Researcher: An aspartate on a helix of chorismate mutase from Alphaproteobacteria faces a lysine of this antibody Fv, at a site mixing charged and hydrophobic side chains.

The target sequence: MKKFNTIEEIRNEIDKLDLKIVELISQRKDLVSEVVKLKRKDQIIDQERIDQILKKLNLEAKKRGIPEVMIEKLWDIMIKSFIKYEEEIYDEVHKK

The starting Fv: VH: QVQLVQSGAEVKKPGASVKVSCKAFGYIPAFSKIHWVRQAPGQGLEWVGWIVLYGGETNYAQKFQGRVTMTRDTSISTAYMELSRLRSDDTAVYYCARSRLSYKGLDIWGQGTMVTVSS VL: DIQMTQSPSSVSASVGDRVTIACRASESISDHLNWYQQRPGKAPQLLIYAASTLQSGVPSRFSGSGSGTDFTLTINSLQPEDFATYYCQQSYSSRSTFGGGTKLEIK

Predicted structure:
Amino acid sequence: MKKFNTIEEIRNEIDKLDLKIVELISQRKDLVSEVVKLKRKDQIIDQERIDQILKKLNLEAKKRGIPEVMIEKLWDIMIKSFIKYEEEIYDEVHKK
Amino acid sequence: QVQLVQSGAEVKKPGASVKVSCKAFGYIPAFSKIHWVRQAPGQGLEWVGWIVLYGGETNYAQKFQGRVTMTRDTSISTAYMELSRLRSDDTAVYYCARSRLSYKGLDIWGQGTMVTVSS
Amino acid sequence: DIQMTQSPSSVSASVGDRVTIACRASESISDHLNWYQQRPGKAPQLLIYAASTLQSGVPSRFSGSGSGTDFTLTINSLQPEDFATYYCQQSYSSRSTFGGGTKLEIK
Repeated sequence: MKKFNTIEEIRNEIDKLDLKIVELISQRKDLVSEVVKLKRKDQIIDQERIDQILKKLNLEAKKRGIPEVMIEKLWDIMIKSFIKYEEEIYDEVHKK
Repeated sequence: QVQLVQSGAEVKKPGASVKVSCKAFGYIPAFSKIHWVRQAPGQGLEWVGWIVLYGGETNYAQKFQGRVTMTRDTSISTAYMELSRLRSDDTAVYYCARSRLSYKGLDIWGQGTMVTVSS
Repeated sequence: DIQMTQSPSSVSASVGDRVTIACRASESISDHLNWYQQRPGKAPQLLIYAASTLQSGVPSRFSGSGSGTDFTLTINSLQPEDFATYYCQQSYSSRSTFGGGTKLEIK
């Protein structure tokens, strides 16, 4: 297990982890870009799918010992942000 | 500290409409649902429907289809339930309640709004 | 719509007793069953969600069990404040439904 002696050492590891998180968000963005090509405009907001995502991730958070409210808040913003992204690119990806 | 505060009591004649408001204070996740549940005097709880705050999707109990309309104004964190063509058996306390996630139940309830329908 | 049948409709019990309340769904609802307590003149309060998970702040004498169609709420060592009406609710379907309620009265 890695030993940390200073706040700066821990922050450097957090910085590295944050870059990995942004990479995963980029991969999520690419997948969302592909699925929006297959959607009608009225399918961008799919509450049944959103409910399934949130249930699954909150159960995963409980299993991993992550505070459930933390994951709930993060994915509330994540999903809302990606819905806005889908709306922004919808017309462009369906122009043909 | 999440709190739901409802509009005040209403007295209506048969055939009229009523619109009850439910204002949220504190953090409410955008994709959570505001449910409406009524209780006639001396009776049990009856689910009326829900609305999603962010997208505005609604779902109503079959019994209320065609008579109930749920709306929201996200700028003031307020949900509304309008019930039309009122009749005496619509007399009840109307509650709003929030569900954070579909499986976690209704964890925050408003104080209730008495709606009385009488001639 | 999914029908929820509660039994009994009322029960008389003494402080310290164990009370069991049943709820049956007309079709499988997995574990999407919630229990509420309502004291006279008050809004309902959530006790249990997902069939068996206690809501924060609920005393451990309350427990829930079941899955599919048959569910139970159990109150161990009944306290004076537990005399209230209890409702089950399914949240499996997009159209939720409540059971008819069980009134718990002091004997």

Modeller: All structures and outcomes here are predictions, so real binding may differ. Numbering is sequential along each chain; binder residues carry VH or VL, and the others are the target's. That aspartate is Asp51.

Researcher: What's the binding outcome of VH Ala30 to Pro with VH Phe31 to Leu?

Modeller: A large predicted reduction. Both original CDR-H1 residues make backbone hydrogen bonds to Asp76, and VH Phe31 rests against Ile50, Ile79, Lys80 and Ile83. The variant cannot be placed reliably, and neither mutation can be singled out here.

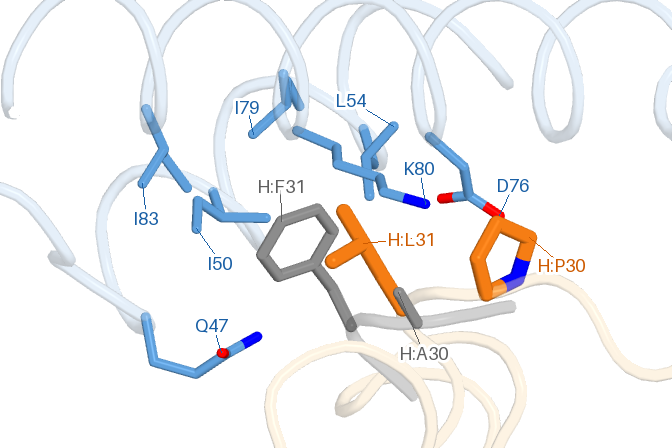
VH Ala30 to Pro and VH Phe31 to Leu near Ile50, Asp76 and Ile79, with old side chains gray, new ones orange and target residues blue. These views use one predicted model apiece and draw its polar contacts as dashes; the description keeps to bonds found in a majority of the models.

Researcher: True or false: VH Phe31 to Leu with VH Tyr103 to Phe changes binding very little.

Modeller: False; predicted binding deteriorates. Besides the CDR-H1 ring, this removes the hydroxyl of VH Tyr103, which lies against Lys55 from CDR-H3. The new contacts are uncertain.

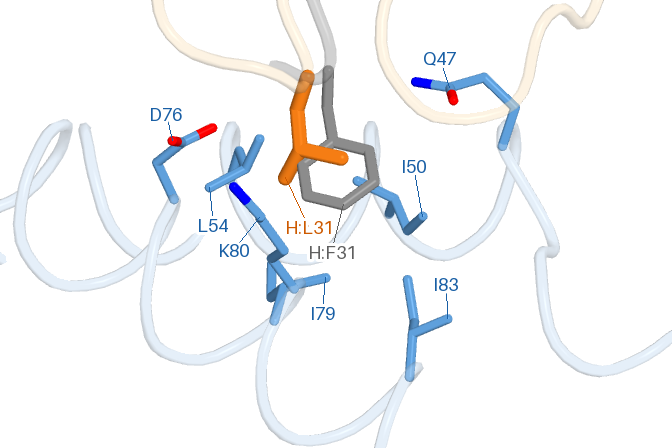
VH Phe31 to Leu beside Ile50, Ile79 and Ile83.

Researcher: Would VH Lys33 to Ser with VH Tyr54 to Phe give me a better binder?

Modeller: No, a far worse one is predicted, with no dependable pose. Serine cannot keep the salt bridge to Asp51, and the CDR-H2 ring touching Ile45, Lys80 and Ile83 loses its hydroxyl. Either could matter.

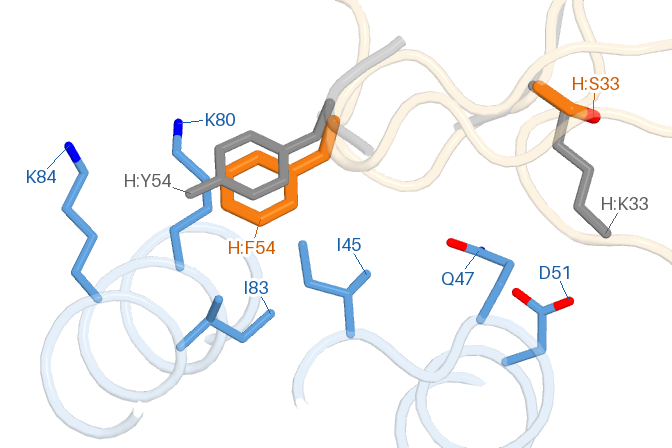
VH Lys33 to Ser and VH Tyr54 to Phe near Ile45, Asp51, Lys80 and Ile83.

Researcher: Your verdict on VH Phe31 to Leu alone: a help, a hindrance, or neither?

Modeller: A large predicted hindrance, so this mutation is harmful by itself. Its placement is unresolved, but leucine, though hydrophobic, probably cannot cover the isoleucine patch as the broad aromatic ring does.

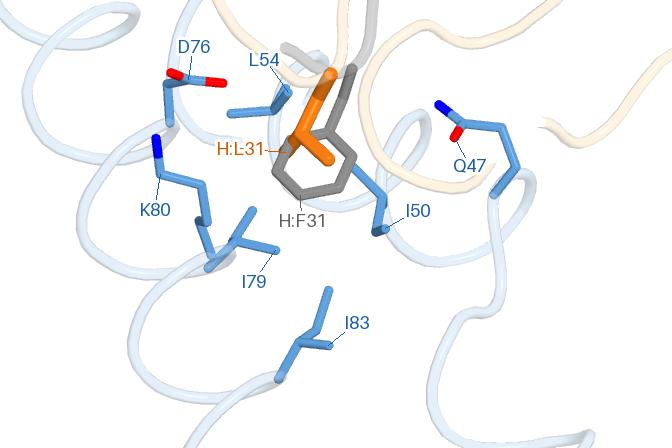
VH Phe31 to Leu among Gln47, Ile50, Ile79 and Ile83.

Researcher: Could VH Ser102 to Tyr cost the binder some grip?

Modeller: Yes, the modelled grip loosens greatly. This CDR-H3 serine only grazes Asp51. A bulky ring may not fit there, though without a trustworthy pose that is a guess.

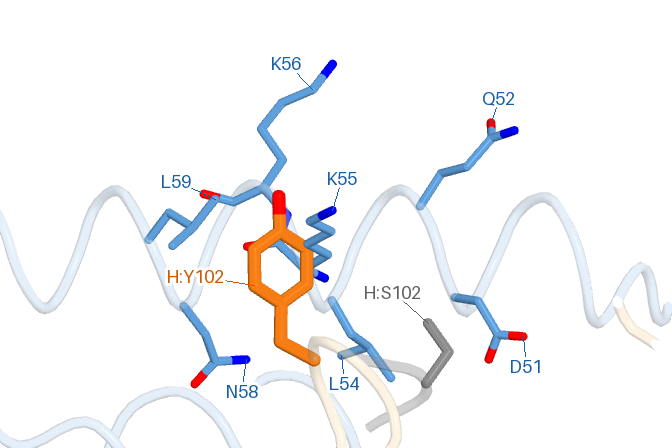
VH Ser102 to Tyr, laid onto the earlier design's pose, near Asp51, Leu54 and Lys55.

Researcher: Is VH Val52 to Ser with VH Leu101 to Tyr worth synthesizing for tighter binding?

Modeller: No, it is expected to bind worse. The CDR-H2 valine touches Gln47, and the CDR-H3 leucine meets Leu54 and Asn58. Either polar replacement could disturb that packing, but their positions are uncertain.

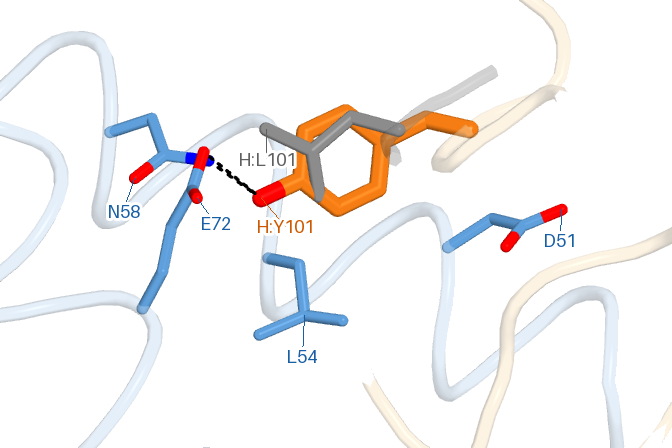
VH Leu101 to Tyr near Leu54 and Asn58.

Researcher: What's the outcome of VH Phe31 to Leu with VH Tyr103 to Gly?

Modeller: A large reduction in computed binding, as with the leucine alone. Glycine also removes the side chain lying against Lys55, and no reliable arrangement emerges.

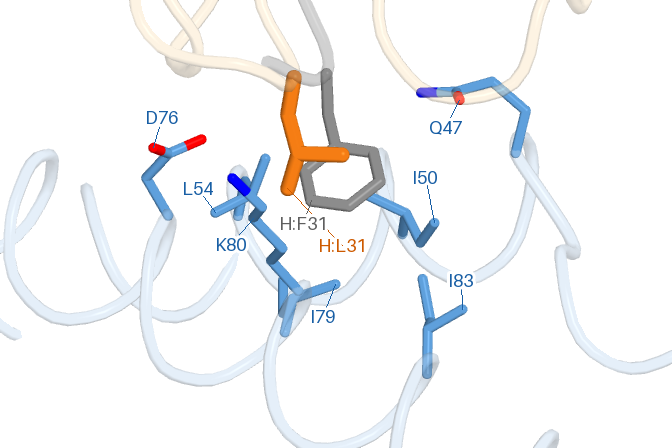
VH Phe31 to Leu facing Ile50, Asp76 and Ile83.

Researcher: True or false: VH Pro29 to Leu changes binding very little.

Modeller: True, as modelled. This CDR-H1 proline just brushes Asp76, while leucine reaches Glu72, Lys73 and Asp76. A hydrocarbon against charged residues probably earns little. The start remains the best design so far.

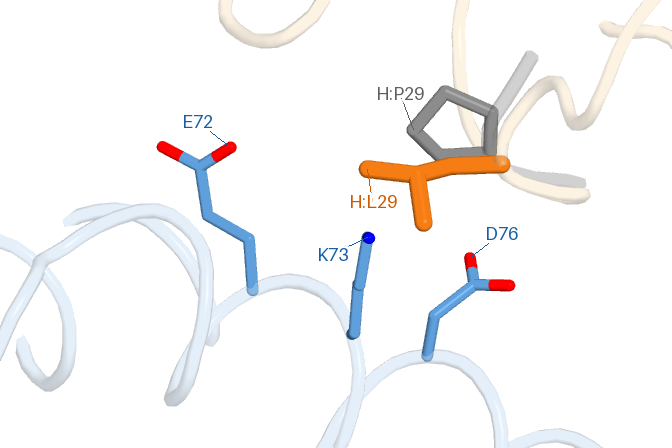
VH Pro29 to Leu beside Glu72, Lys73 and Asp76.

Researcher: Would ordering VH Lys33 to Arg give me a better binder?

Modeller: Yes, a better one is predicted. The salt bridge to Asp51 persists, although VH Phe31 loses its backbone hydrogen bond to Asp76. Arginine's flat guanidinium may pair better with the carboxylate. This becomes the best design so far.

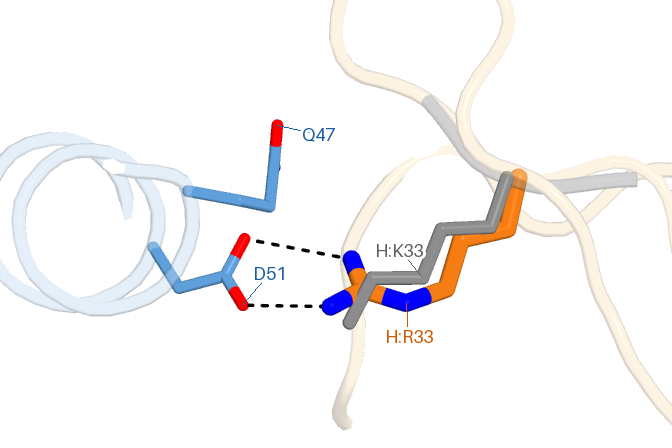
VH Lys33 to Arg beside Gln47 and Asp51.

Researcher: On that background, is VH Ser102 to Lys a help, a hindrance, or neither?

Modeller: Neither, by prediction. Serine has no stable contact here; lysine leans on Asp51 without forming a salt bridge, which may be why the charge adds nothing. Serine stays.

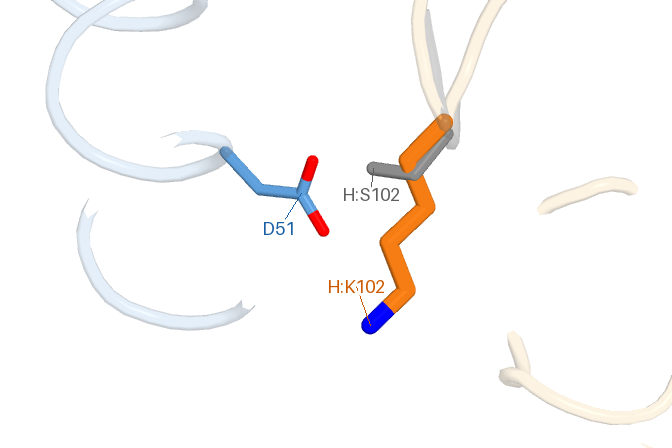
VH Ser102 to Lys next to Asp51.

Researcher: Could VH Pro29 to Asn with VH Ala30 to Ser cost some grip?

Modeller: No, the predicted grip tightens. VH Asn29 keeps proline's current contact with Glu72 and adds Asp76. VH Ser30 retains the backbone bond to Asp76 and the packing against Lys80, adding hydrogen bonds to both. Polar groups seem to suit this charged stretch, though the credit cannot be divided. Both mutations carry forward.

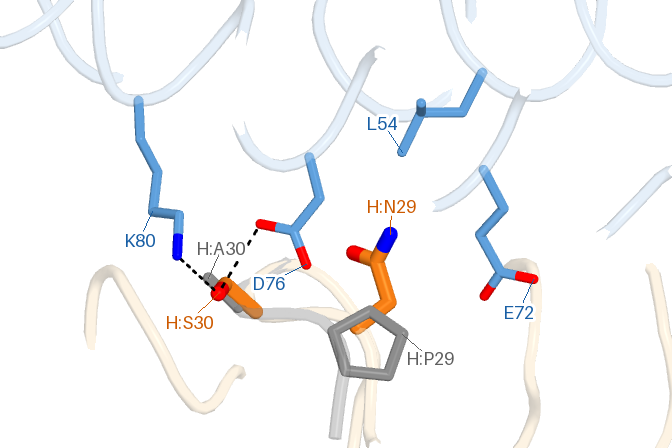
VH Pro29 to Asn and VH Ala30 to Ser near Glu72, Asp76 and Lys80.

Researcher: Is VH Arg33 to Ser with VH Ser102 to Asn worth synthesizing?

Modeller: No, it is predicted to bind worse. VH Ser33 loses steady touch with the target, while VH Asn102 turns a glancing contact with Asp51 into a hydrogen bond. That neutral bond apparently cannot replace the salt bridge.

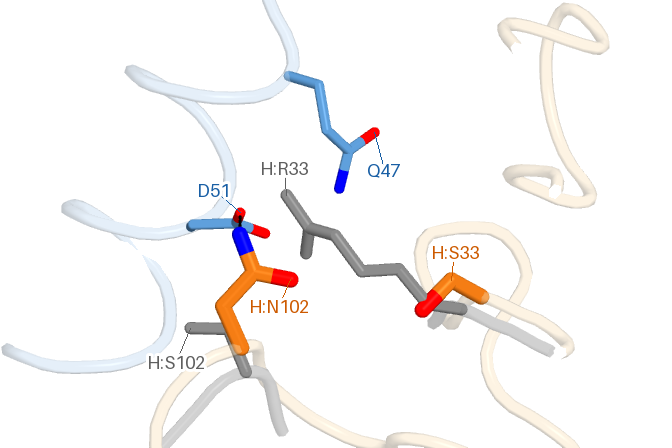
VH Arg33 to Ser and VH Ser102 to Asn around Gln47 and Asp51.

Researcher: What's the binding outcome of VH Leu101 to Pro?

Modeller: A predicted improvement. Leucine touches Asn58, whereas proline sits against Asp51 and Leu54. Its neighbours shift too: VH Lys104 moves its salt bridge from Glu68 to Asp51, and VH Ser102 takes over the Lys55 contact from VH Tyr103. Proline's constrained backbone may favor this loop shape. It joins the best design so far.

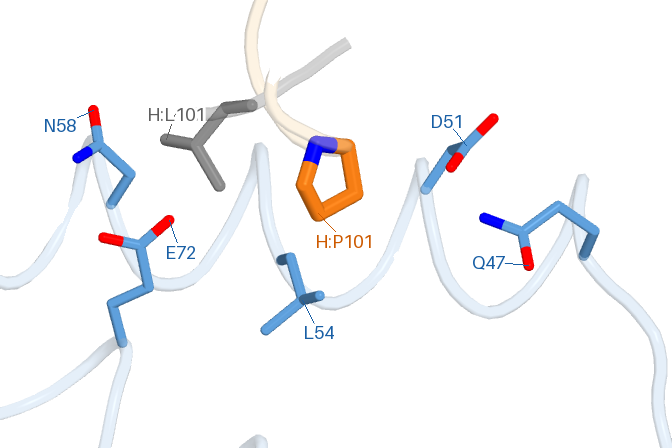
VH Leu101 to Pro near Asp51, Leu54 and Asn58.

Researcher: True or false: VH Arg100 to Tyr changes binding very little.

Modeller: False; computed binding deteriorates sharply. This CDR-H3 arginine forms a salt bridge with Glu68. Tyrosine instead touches Leu54 and hydrogen-bonds to Asp76 and the Glu72 backbone. Other hydrogen bonds appear, but VH Asn29, VH Ser30 and VH Pro101 lose contacts. Those losses and the missing charge probably outweigh the gains.

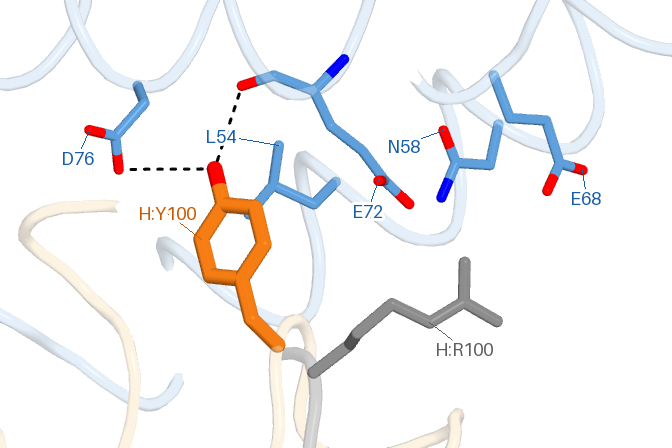
VH Arg100 to Tyr among Leu54, Glu68, Glu72 and Asp76.

Researcher: Would VH Tyr103 to Thr give me a better binder than I have now?

Modeller: No, an equivalent one is expected. Tyrosine now rests on Asn58 and hydrogen-bonds to it; threonine makes no lasting contact, and VH Ser102 leaves Lys55. Those contacts appear dispensable, though tyrosine stays.

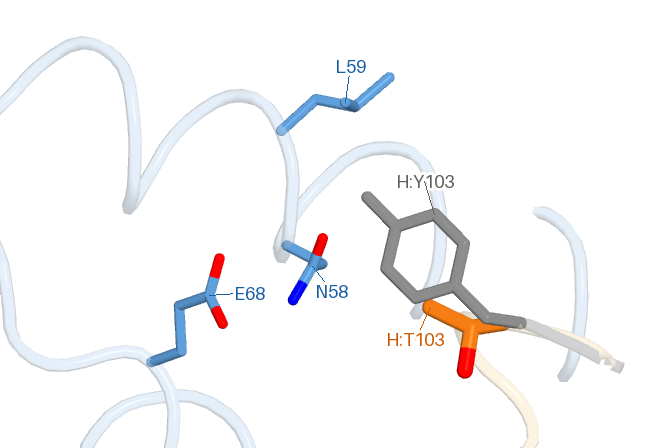
VH Tyr103 to Thr near Asn58, Leu59 and Glu68.

Researcher: Your verdict on VL His32 to Asp: help, hindrance, or neither?

Modeller: Neither, in the prediction. This CDR-L1 histidine hydrogen-bonds to Lys55 in the starting design, but on this background neither it nor aspartate engages the target steadily. Histidine is kept.

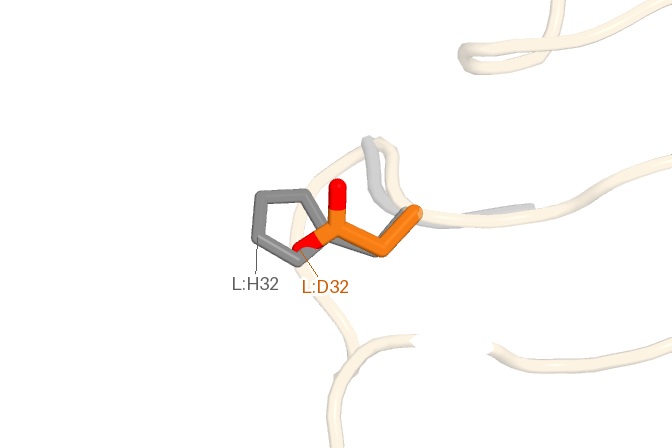
VL His32 to Asp, with no target residue close enough to draw.

Researcher: Could VH Arg33 to Asn cost some grip?

Modeller: Yes, the modelled grip loosens. The Asp51 salt bridge disappears, and the shorter, neutral asparagine only skims Gln47. This position seems to need reach and positive charge.

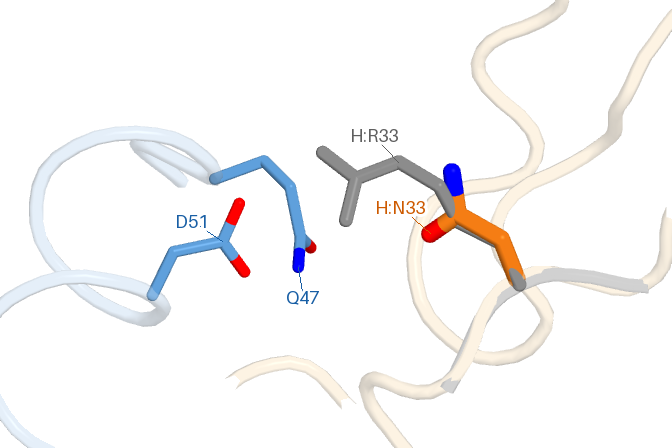
VH Arg33 to Asn beside Gln47 and Asp51.

Researcher: Is VH Pro101 to Arg worth synthesizing for tighter binding?

Modeller: No, it is predicted to bind far worse. Arginine keeps Leu54 and gains a salt bridge to Glu72, but VH Lys104 returns from Asp51 to Glu68, and VH Tyr103 replaces VH Ser102 at Lys55. Undoing the loop arrangement seen with proline plausibly costs more than the new bridge provides.

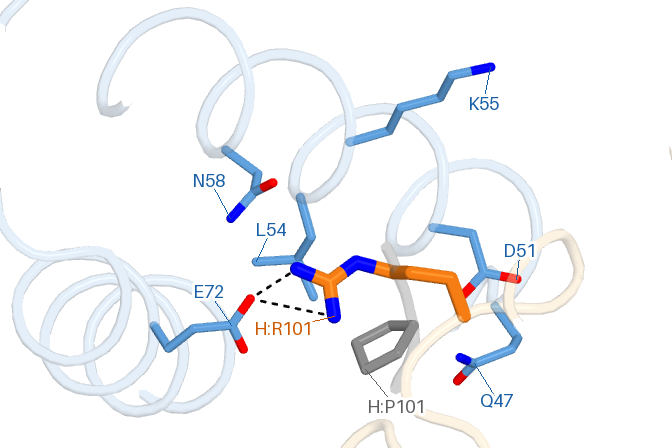
VH Pro101 to Arg near Asp51, Leu54 and Glu72.

Researcher: Which design ranks best overall?

Modeller: The one combining VH Pro29 to Asn, VH Ala30 to Ser, VH Lys33 to Arg and VH Leu101 to Pro. It is predicted to bind far better than the start, with a confidently modelled interface.

Its sequence: VH: QVQLVQSGAEVKKPGASVKVSCKAFGYINSFSRIHWVRQAPGQGLEWVGWIVLYGGETNYAQKFQGRVTMTRDTSISTAYMELSRLRSDDTAVYYCARSRPSYKGLDIWGQGTMVTVSS VL: DIQMTQSPSSVSASVGDRVTIACRASESISDHLNWYQQRPGKAPQLLIYAASTLQSGVPSRFSGSGSGTDFTLTINSLQPEDFATYYCQQSYSSRSTFGGGTKLEIK

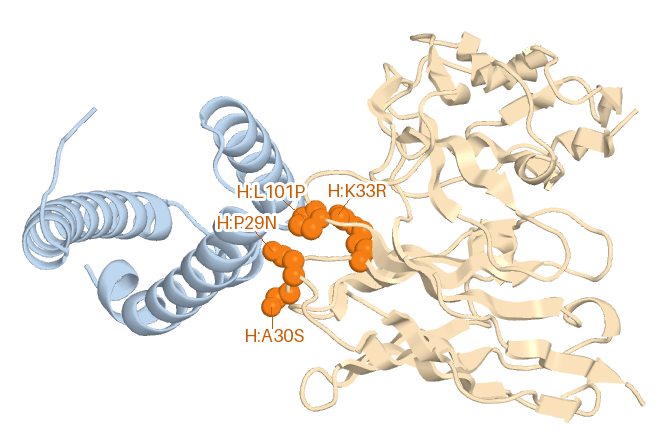
The whole final complex, with the target pale blue, the binder pale orange and side chains differing from the start as orange spheres.

Researcher: What does this target want from a binder?

Modeller: The predictions favor an interface carried by VH. The aromatic VH Phe31 covers Ile50, Ile79 and Ile83, with VH Val52 and VH Tyr54 packing nearby, though neither of those is tested alone. Positive side chains meet the acids: VH Arg33 and VH Lys104 at Asp51, and VH Arg100 at Glu68. The small polar pair VH Asn29 and VH Ser30 suits Glu72, Asp76 and Lys80, and VH Pro101 fits against Leu54.

They disfavor leucine at VH 31, short neutral residues at VH 33, tyrosine at VH 100 or VH 102, and arginine at VH 101. VH 103 and VL 32 look more tolerant. Extra contacts are not expected to help when they displace the favored charge pairs.